Nanobody variants against a bacterial polymerase beta nucleotidyltransferase domain-containing protein

The surface that the nanobody covers spans helices, strands and loops of its target, a bacterial polymerase beta nucleotidyltransferase domain-containing protein. It includes an arginine-rich helical stretch, a group of aspartates and several nonpolar side chains.

Target sequence: MKIGNNEKRYLISMIREKLSNFSEVERVIVFGSFLHSPTPHDIDIAVIQNSQEDYLSLSLKYRKVLRQISRKIPLDILPVKTDAHGTFMREIQTGESIYER

Starting nanobody: EVKLVESGGGLVQPGGSLRLSCAASGFTVSIRLMGWYRQTPGKQRDLVADITIDGSTNYGDSVKGRFTISRDNTKNTVYLQMNSLKPEDTAVYYCARILSGYDEPDYYWGQGTQVTVSS

Predicted structure:
Amino acid sequence: MKIGNNEKRYLISMIREKLSNFSEVERVIVFGSFLHSPTPHDIDIAVIQNSQEDYLSLSLKYRKVLRQISRKIPLDILPVKTDAHGTFMREIQTGESIYER
Amino acid sequence: EVKLVESGGGLVQPGGSLRLSCAASGFTVSIRLMGWYRQTPGKQRDLVADITIDGSTNYGDSVKGRFTISRDNTKNTVYLQMNSLKPEDTAVYYCARILSGYDEPDYYWGQGTQVTVSS
């Protein structure tokens, strides 16, 4: 499906709005093909956060608030601890930071 | 381009073992929810195993204790070790990258690899 730059900006603004309401969220990064492909198949979203909740609980919580966006395009929502390092972060760090606390 | 290529299937006797491999390209497996599914003709694809970013694993009831999902991040590959194989394990096995959809999960699928357990 083709997604123009204006629609991409709109989707990014919605992701930012929904996720910025969580006090544990320090940074949100959109990465992968969504940024540059005219026909992206998904949105990759790293949610840099300092919660004590486990990965699955965080994934479910963030998925719930972003559910309406997934109507347009599938989401890959990745809760990441603020101290994550190394090759784990390499792909994420090529992305665009859309929110910082 | 996201691509998943399964290998390691084949014909094996009951009680035998096989190791399936899923080589991934276009993304990093260690930061995704990855899984193995299987399908017999005329049926839906069933979850066999999945593995999360933090390494937690989940298994279908019929394979728990016999199958092990793992990954090698340096090779960007997910594995399924299948032990104590039974004829009912005969199926096409698919590697999947699991995504959030609106009502149900969405997926990137591989082409599949046939596993046949027969005497």

All structures and outcomes are computed rather than measured, with each effect inferred by comparing predicted interfaces. Numbering runs sequentially along each chain and follows no antibody scheme. Each design places one mutation in the best binder so far, called the incumbent. The first incumbent is the starting nanobody, which cannot be placed reliably on the target.

Design 1. As a variant of the incumbent, D106Y is predicted to be a much stronger binder. The complex now has a defined arrangement, in which Y106 of CDR3 rests against P74 in a target loop. An aromatic ring plausibly suits the nonpolar proline better than a carboxylate does. D106Y is carried forward.

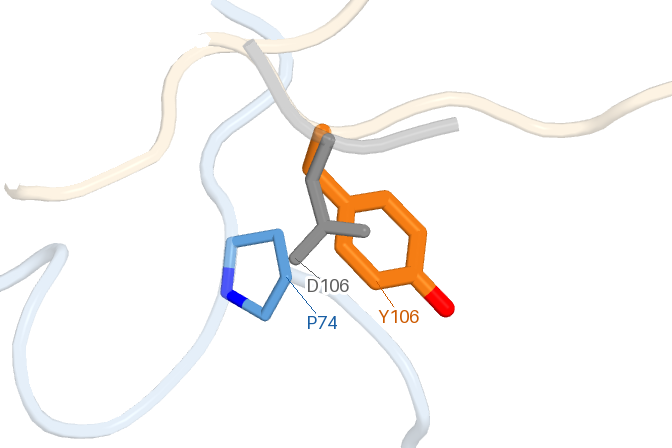
D106Y beside target P74, with the old side chain in gray, the new one in orange and target residues in blue. Dashes in these pictures mark polar contacts in a single prediction; the text goes by what most predictions agree on, which may be fewer bonds.

Design 2. Once L99I is introduced, binding is expected to fall sharply relative to the incumbent. L99 in CDR3 nestles against target D42, P74, L75 and D76, whereas the isoleucine variant has no reliable placement. The two side chains are equal in size, so the position of the branch probably matters. Leucine stays.

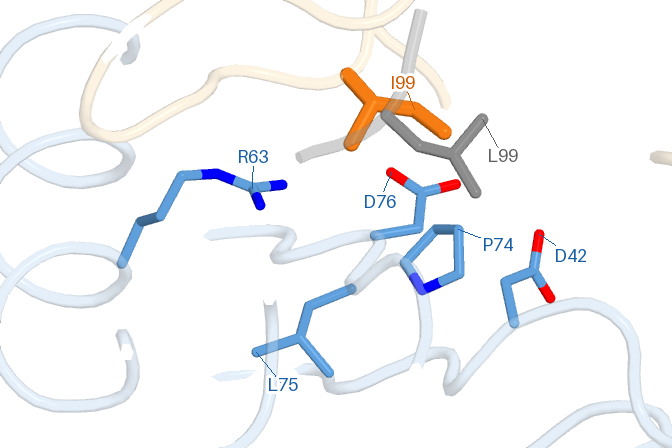
L99I with target D42, R63, P74, L75 and D76.

Design 3. D103Y is flagged for a possible large loss of predicted affinity. D103 in CDR3 forms a salt bridge with R67 on a target helix. Tyrosine cannot supply the negative charge, which may be why the modelled complex becomes uncertain. The incumbent stands.

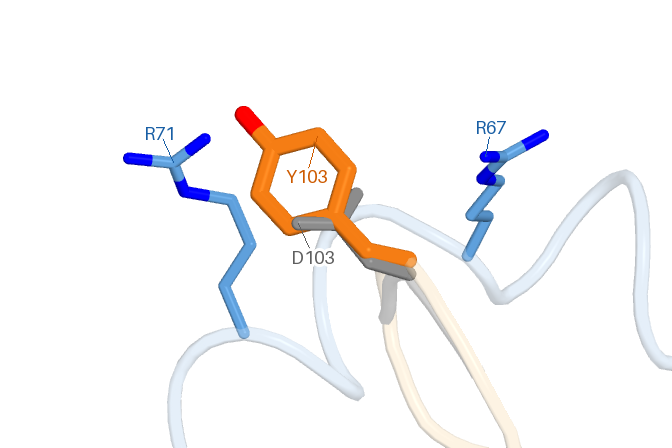
D103Y with target R67 and R71.

Design 4. After Y102W, the nanobody is predicted to bind far more loosely. Y102 in CDR3 lies against target R67, Q68 and R71, makes backbone hydrogen bonds to R67 and S70, and also hydrogen-bonds to R71. No dependable binding mode emerges with tryptophan, whose larger ring system lacks the hydroxyl and may fit this helical site poorly.

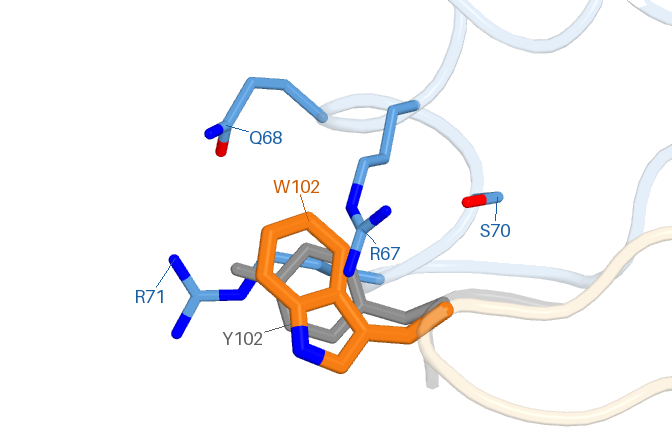
Y102W with target R67, Q68, S70 and R71.

Design 5. Under Y102N, computed binding is much worse. Asparagine can form hydrogen bonds, but it has neither the reach nor the broad face that tyrosine presents to target R67, Q68 and R71. The binder's position becomes uncertain, suggesting that polarity alone is insufficient.

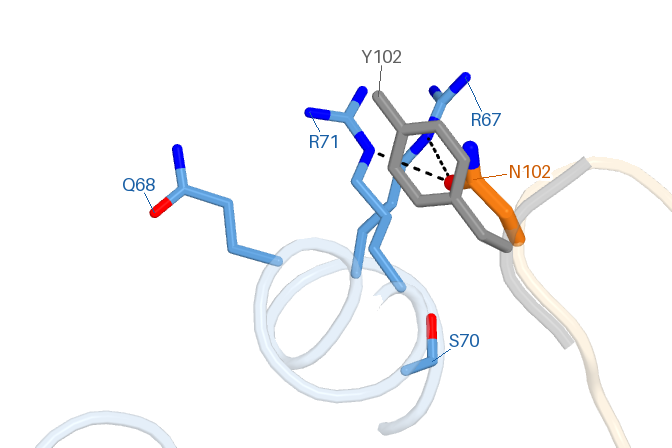
Y102N with target R67, Q68, S70 and R71.

Design 6. The L99N variant is modelled as a far weaker binder than the incumbent. Asparagine branches where leucine does, but it offers a polar amide to the patch around target P74 and L75. The loss of nonpolar contact may explain why the complex is no longer well defined.

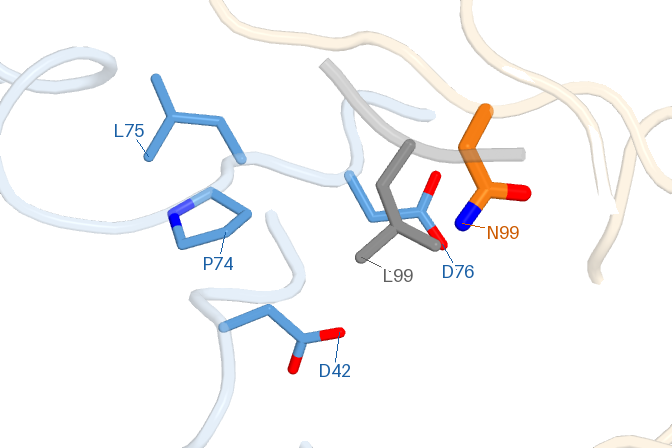
L99N with target D42, P74, L75 and D76.

Design 7. With D103S, binding is expected to decrease greatly. Serine cannot maintain the salt bridge to target R67, and the variant finds no trustworthy orientation. Since a small neutral residue fails as the bulky tyrosine does, lost charge is a likelier cause than crowding.

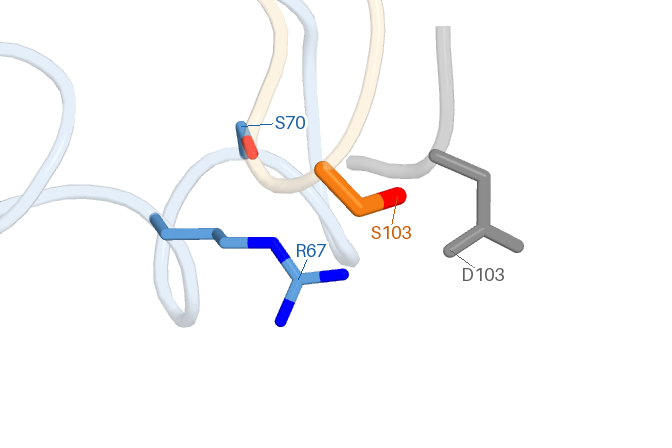
D103S, laid onto the earlier design's pose, with target R67 and S70.

Design 8. The prediction flags Y102S for a possible steep drop in affinity. Serine keeps a hydroxyl but removes the ring that lies along the target helix, and placement is again unreliable. All three replacements point to a need for tyrosine's particular shape and chemistry. The D106Y design remains the incumbent.

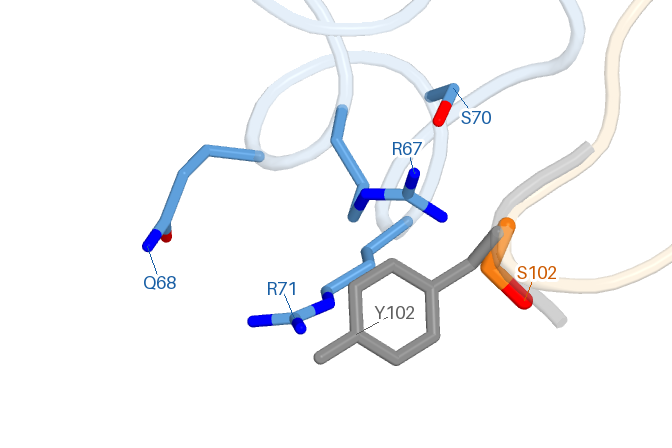
Y102S with target R67, Q68, S70 and R71.

Design 9. After L33F, the nanobody is predicted to bind more tightly. L33 in CDR1 makes no consistent contact with the target, while F33 just reaches Y55 on a target helix. The larger ring may fill space at the interface or support neighboring binder loops, as so light a contact hardly explains the gain alone. L33F is carried forward.

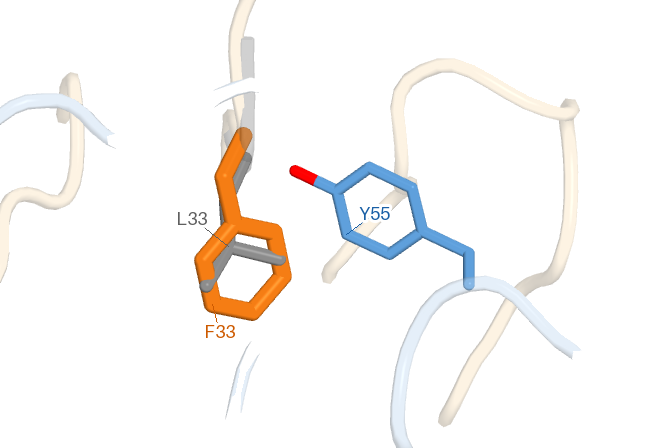
L33F with target Y55.

Design 10. Under S100Q, modelled binding is essentially unaffected. S100 in CDR3 sits against target R63 and L75, and its backbone hydrogen-bonds to that of L75. Glutamine keeps these contacts and adds a hydrogen bond to the R63 backbone, a benefit perhaps offset by the cost of ordering a longer side chain. Serine is retained.

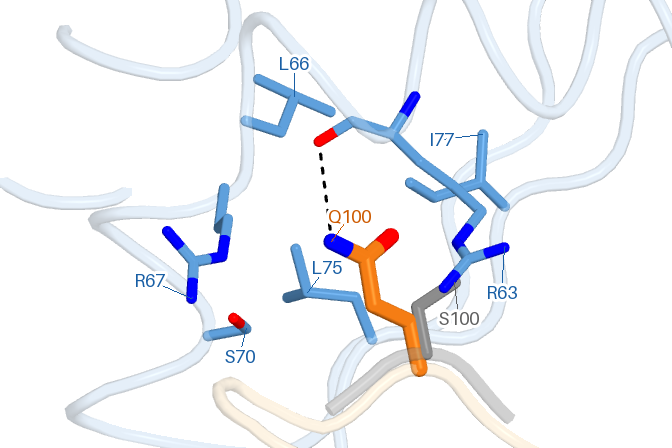
S100Q with target R63, L66, R67, S70, L75 and I77.

Design 11. As a variant of the incumbent, I53P is a much stronger predicted binder. Both residues at this CDR2 position lean on target Y55, but with proline the neighboring binder residue T52 gains a contact with target L56. Proline restricts the backbone and may hold the loop in a shape that matches this helix. I53P joins the incumbent.

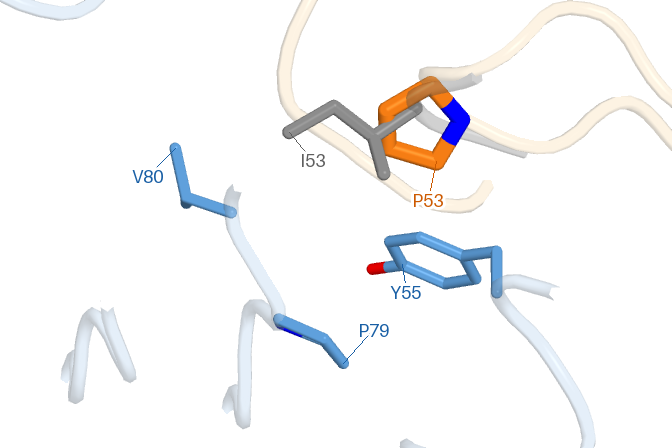
I53P with target Y55, P79 and V80.

Design 12. When L99I is made in this newer incumbent, binding is expected to decrease steeply. The complex remains defined this time: leucine contacts target D42, L75 and D76, but isoleucine keeps only D76. Binder G101 also loses its backbone hydrogen bond to target R63, and binder Y102 loses its hydrogen bond and packing with target Q68. A poor fit at position 99 thus appears to disturb the loop beyond it. Leucine stays.

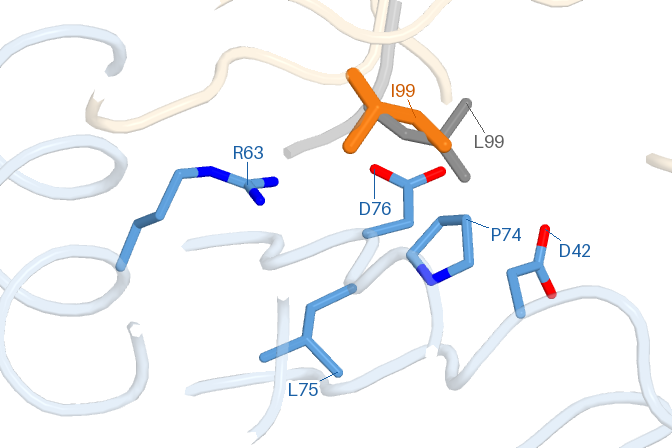
L99I in the later background, with target D42, R63, P74, L75 and D76.

Design 13. S100T is flagged for a possible large loss of computed affinity. Threonine preserves the contacts with target R63 and L75, including the backbone pairing. Further along CDR3, however, G101 loses its backbone hydrogen bond to target S70, and Y102 loses hydrogen bonds to target R67 and Q68. Because the longer glutamine is tolerated, branching next to the backbone is a likelier problem than size. The mutation is set aside.

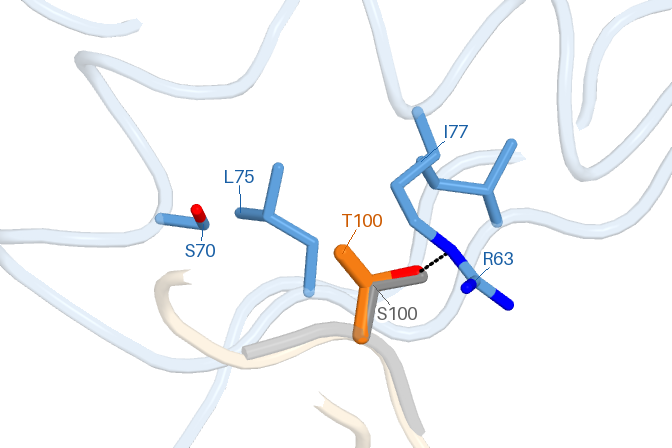
S100T with target R63, S70, L75 and I77.

Design 14. After Y106F, the nanobody is predicted to bind about as before. Phenylalanine covers target P74 as tyrosine does, which suggests that the ring matters and the hydroxyl is dispensable. The backbone hydrogen bond from binder G101 to target R63 disappears without evident cost. The incumbent keeps Y106.

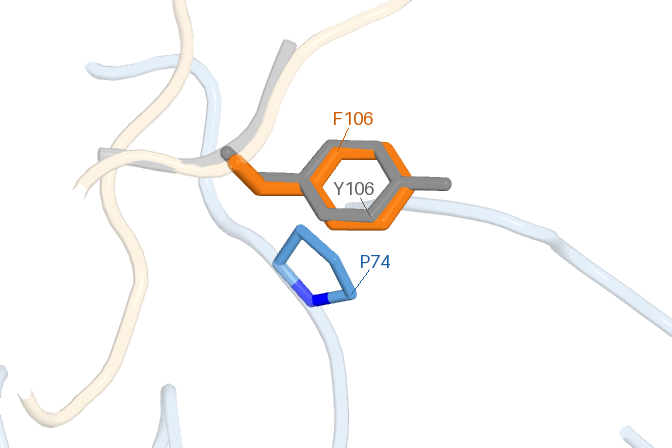
Y106F with target P74.

Design 15. Under E104G, predicted binding is better. Glutamate and glycine at this CDR3 position both only graze target R63. Elsewhere, binder R32 loses a salt bridge with target E91, and binder G101 and Y102 lose hydrogen bonds to target S70 and Q68, respectively. The contacts do not explain the gain, although glycine may let the loop bend with less strain. E104G is carried forward.

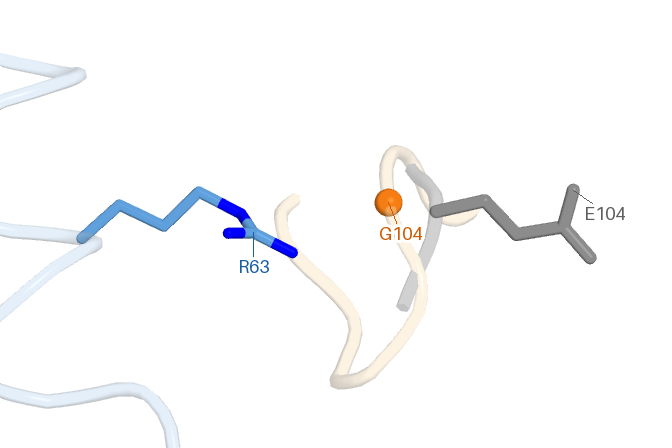
E104G with target R63.

Design 16. The L99Y variant is predicted to be a far weaker binder than the incumbent. Leucine fits against target D42, L75 and D76, while the tyrosine variant cannot be positioned reliably. The ring is probably too large for a site that also disfavors isoleucine and asparagine. The incumbent is unchanged.

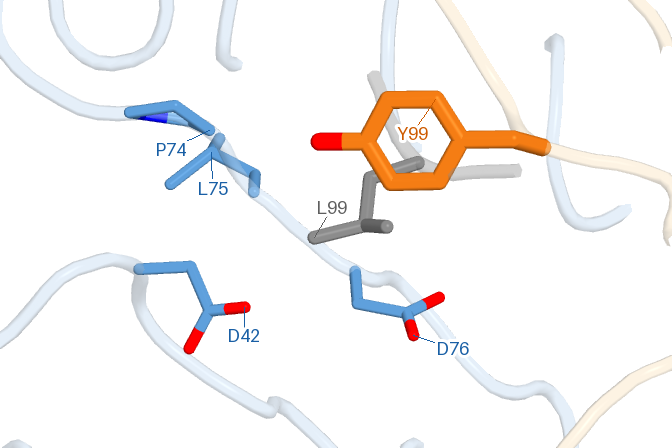
L99Y with target D42, P74, L75 and D76.

The best design of the series is L33F+I53P+E104G+D106Y, which ranks far above the start and has a confidently predicted interface.

Final nanobody: EVKLVESGGGLVQPGGSLRLSCAASGFTVSIRFMGWYRQTPGKQRDLVADITPDGSTNYGDSVKGRFTISRDNTKNTVYLQMNSLKPEDTAVYYCARILSGYDGPYYYWGQGTQVTVSS

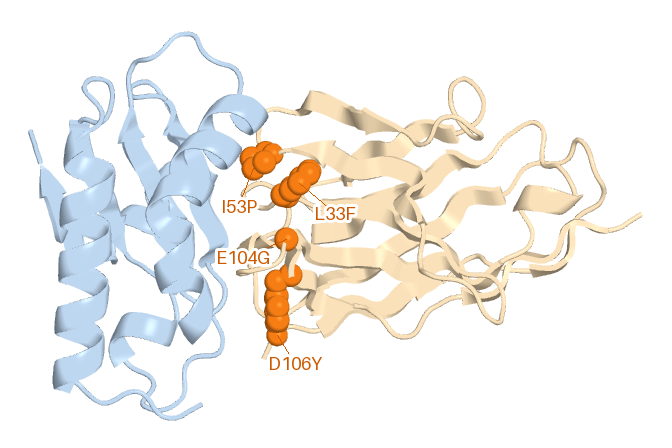
The whole final complex, with the target in pale blue, the binder in pale orange and the side chains that differ from the start as orange spheres.

The predictions favor a binder whose CDR3 bridges the target strand at L75 and D76 and the helical face from R63 to R71. This loop does best with leucine at 99, a residue unbranched at the beta carbon (serine or glutamine) at 100, tyrosine at 102, and aspartate at 103 opposite target R67. Glycine is preferred to glutamate at 104, and either tyrosine or phenylalanine at 106 covers target P74. Near target Y55 and L56, the favored residues are phenylalanine at 33 and proline at 53, alongside binder T52.

Other contacts in the final model are untested by mutation. Binder R32 and R97 form salt bridges with target D44 and D76, binder Y108 hydrogen-bonds to target D42, and binder T28 and I31 meet the target helix bearing F88 and E91. The changes to avoid, according to the predictions, are beta-branching at 99 or 100, a polar or bulky residue at 99, replacement of Y102, and loss of the negative charge at 103.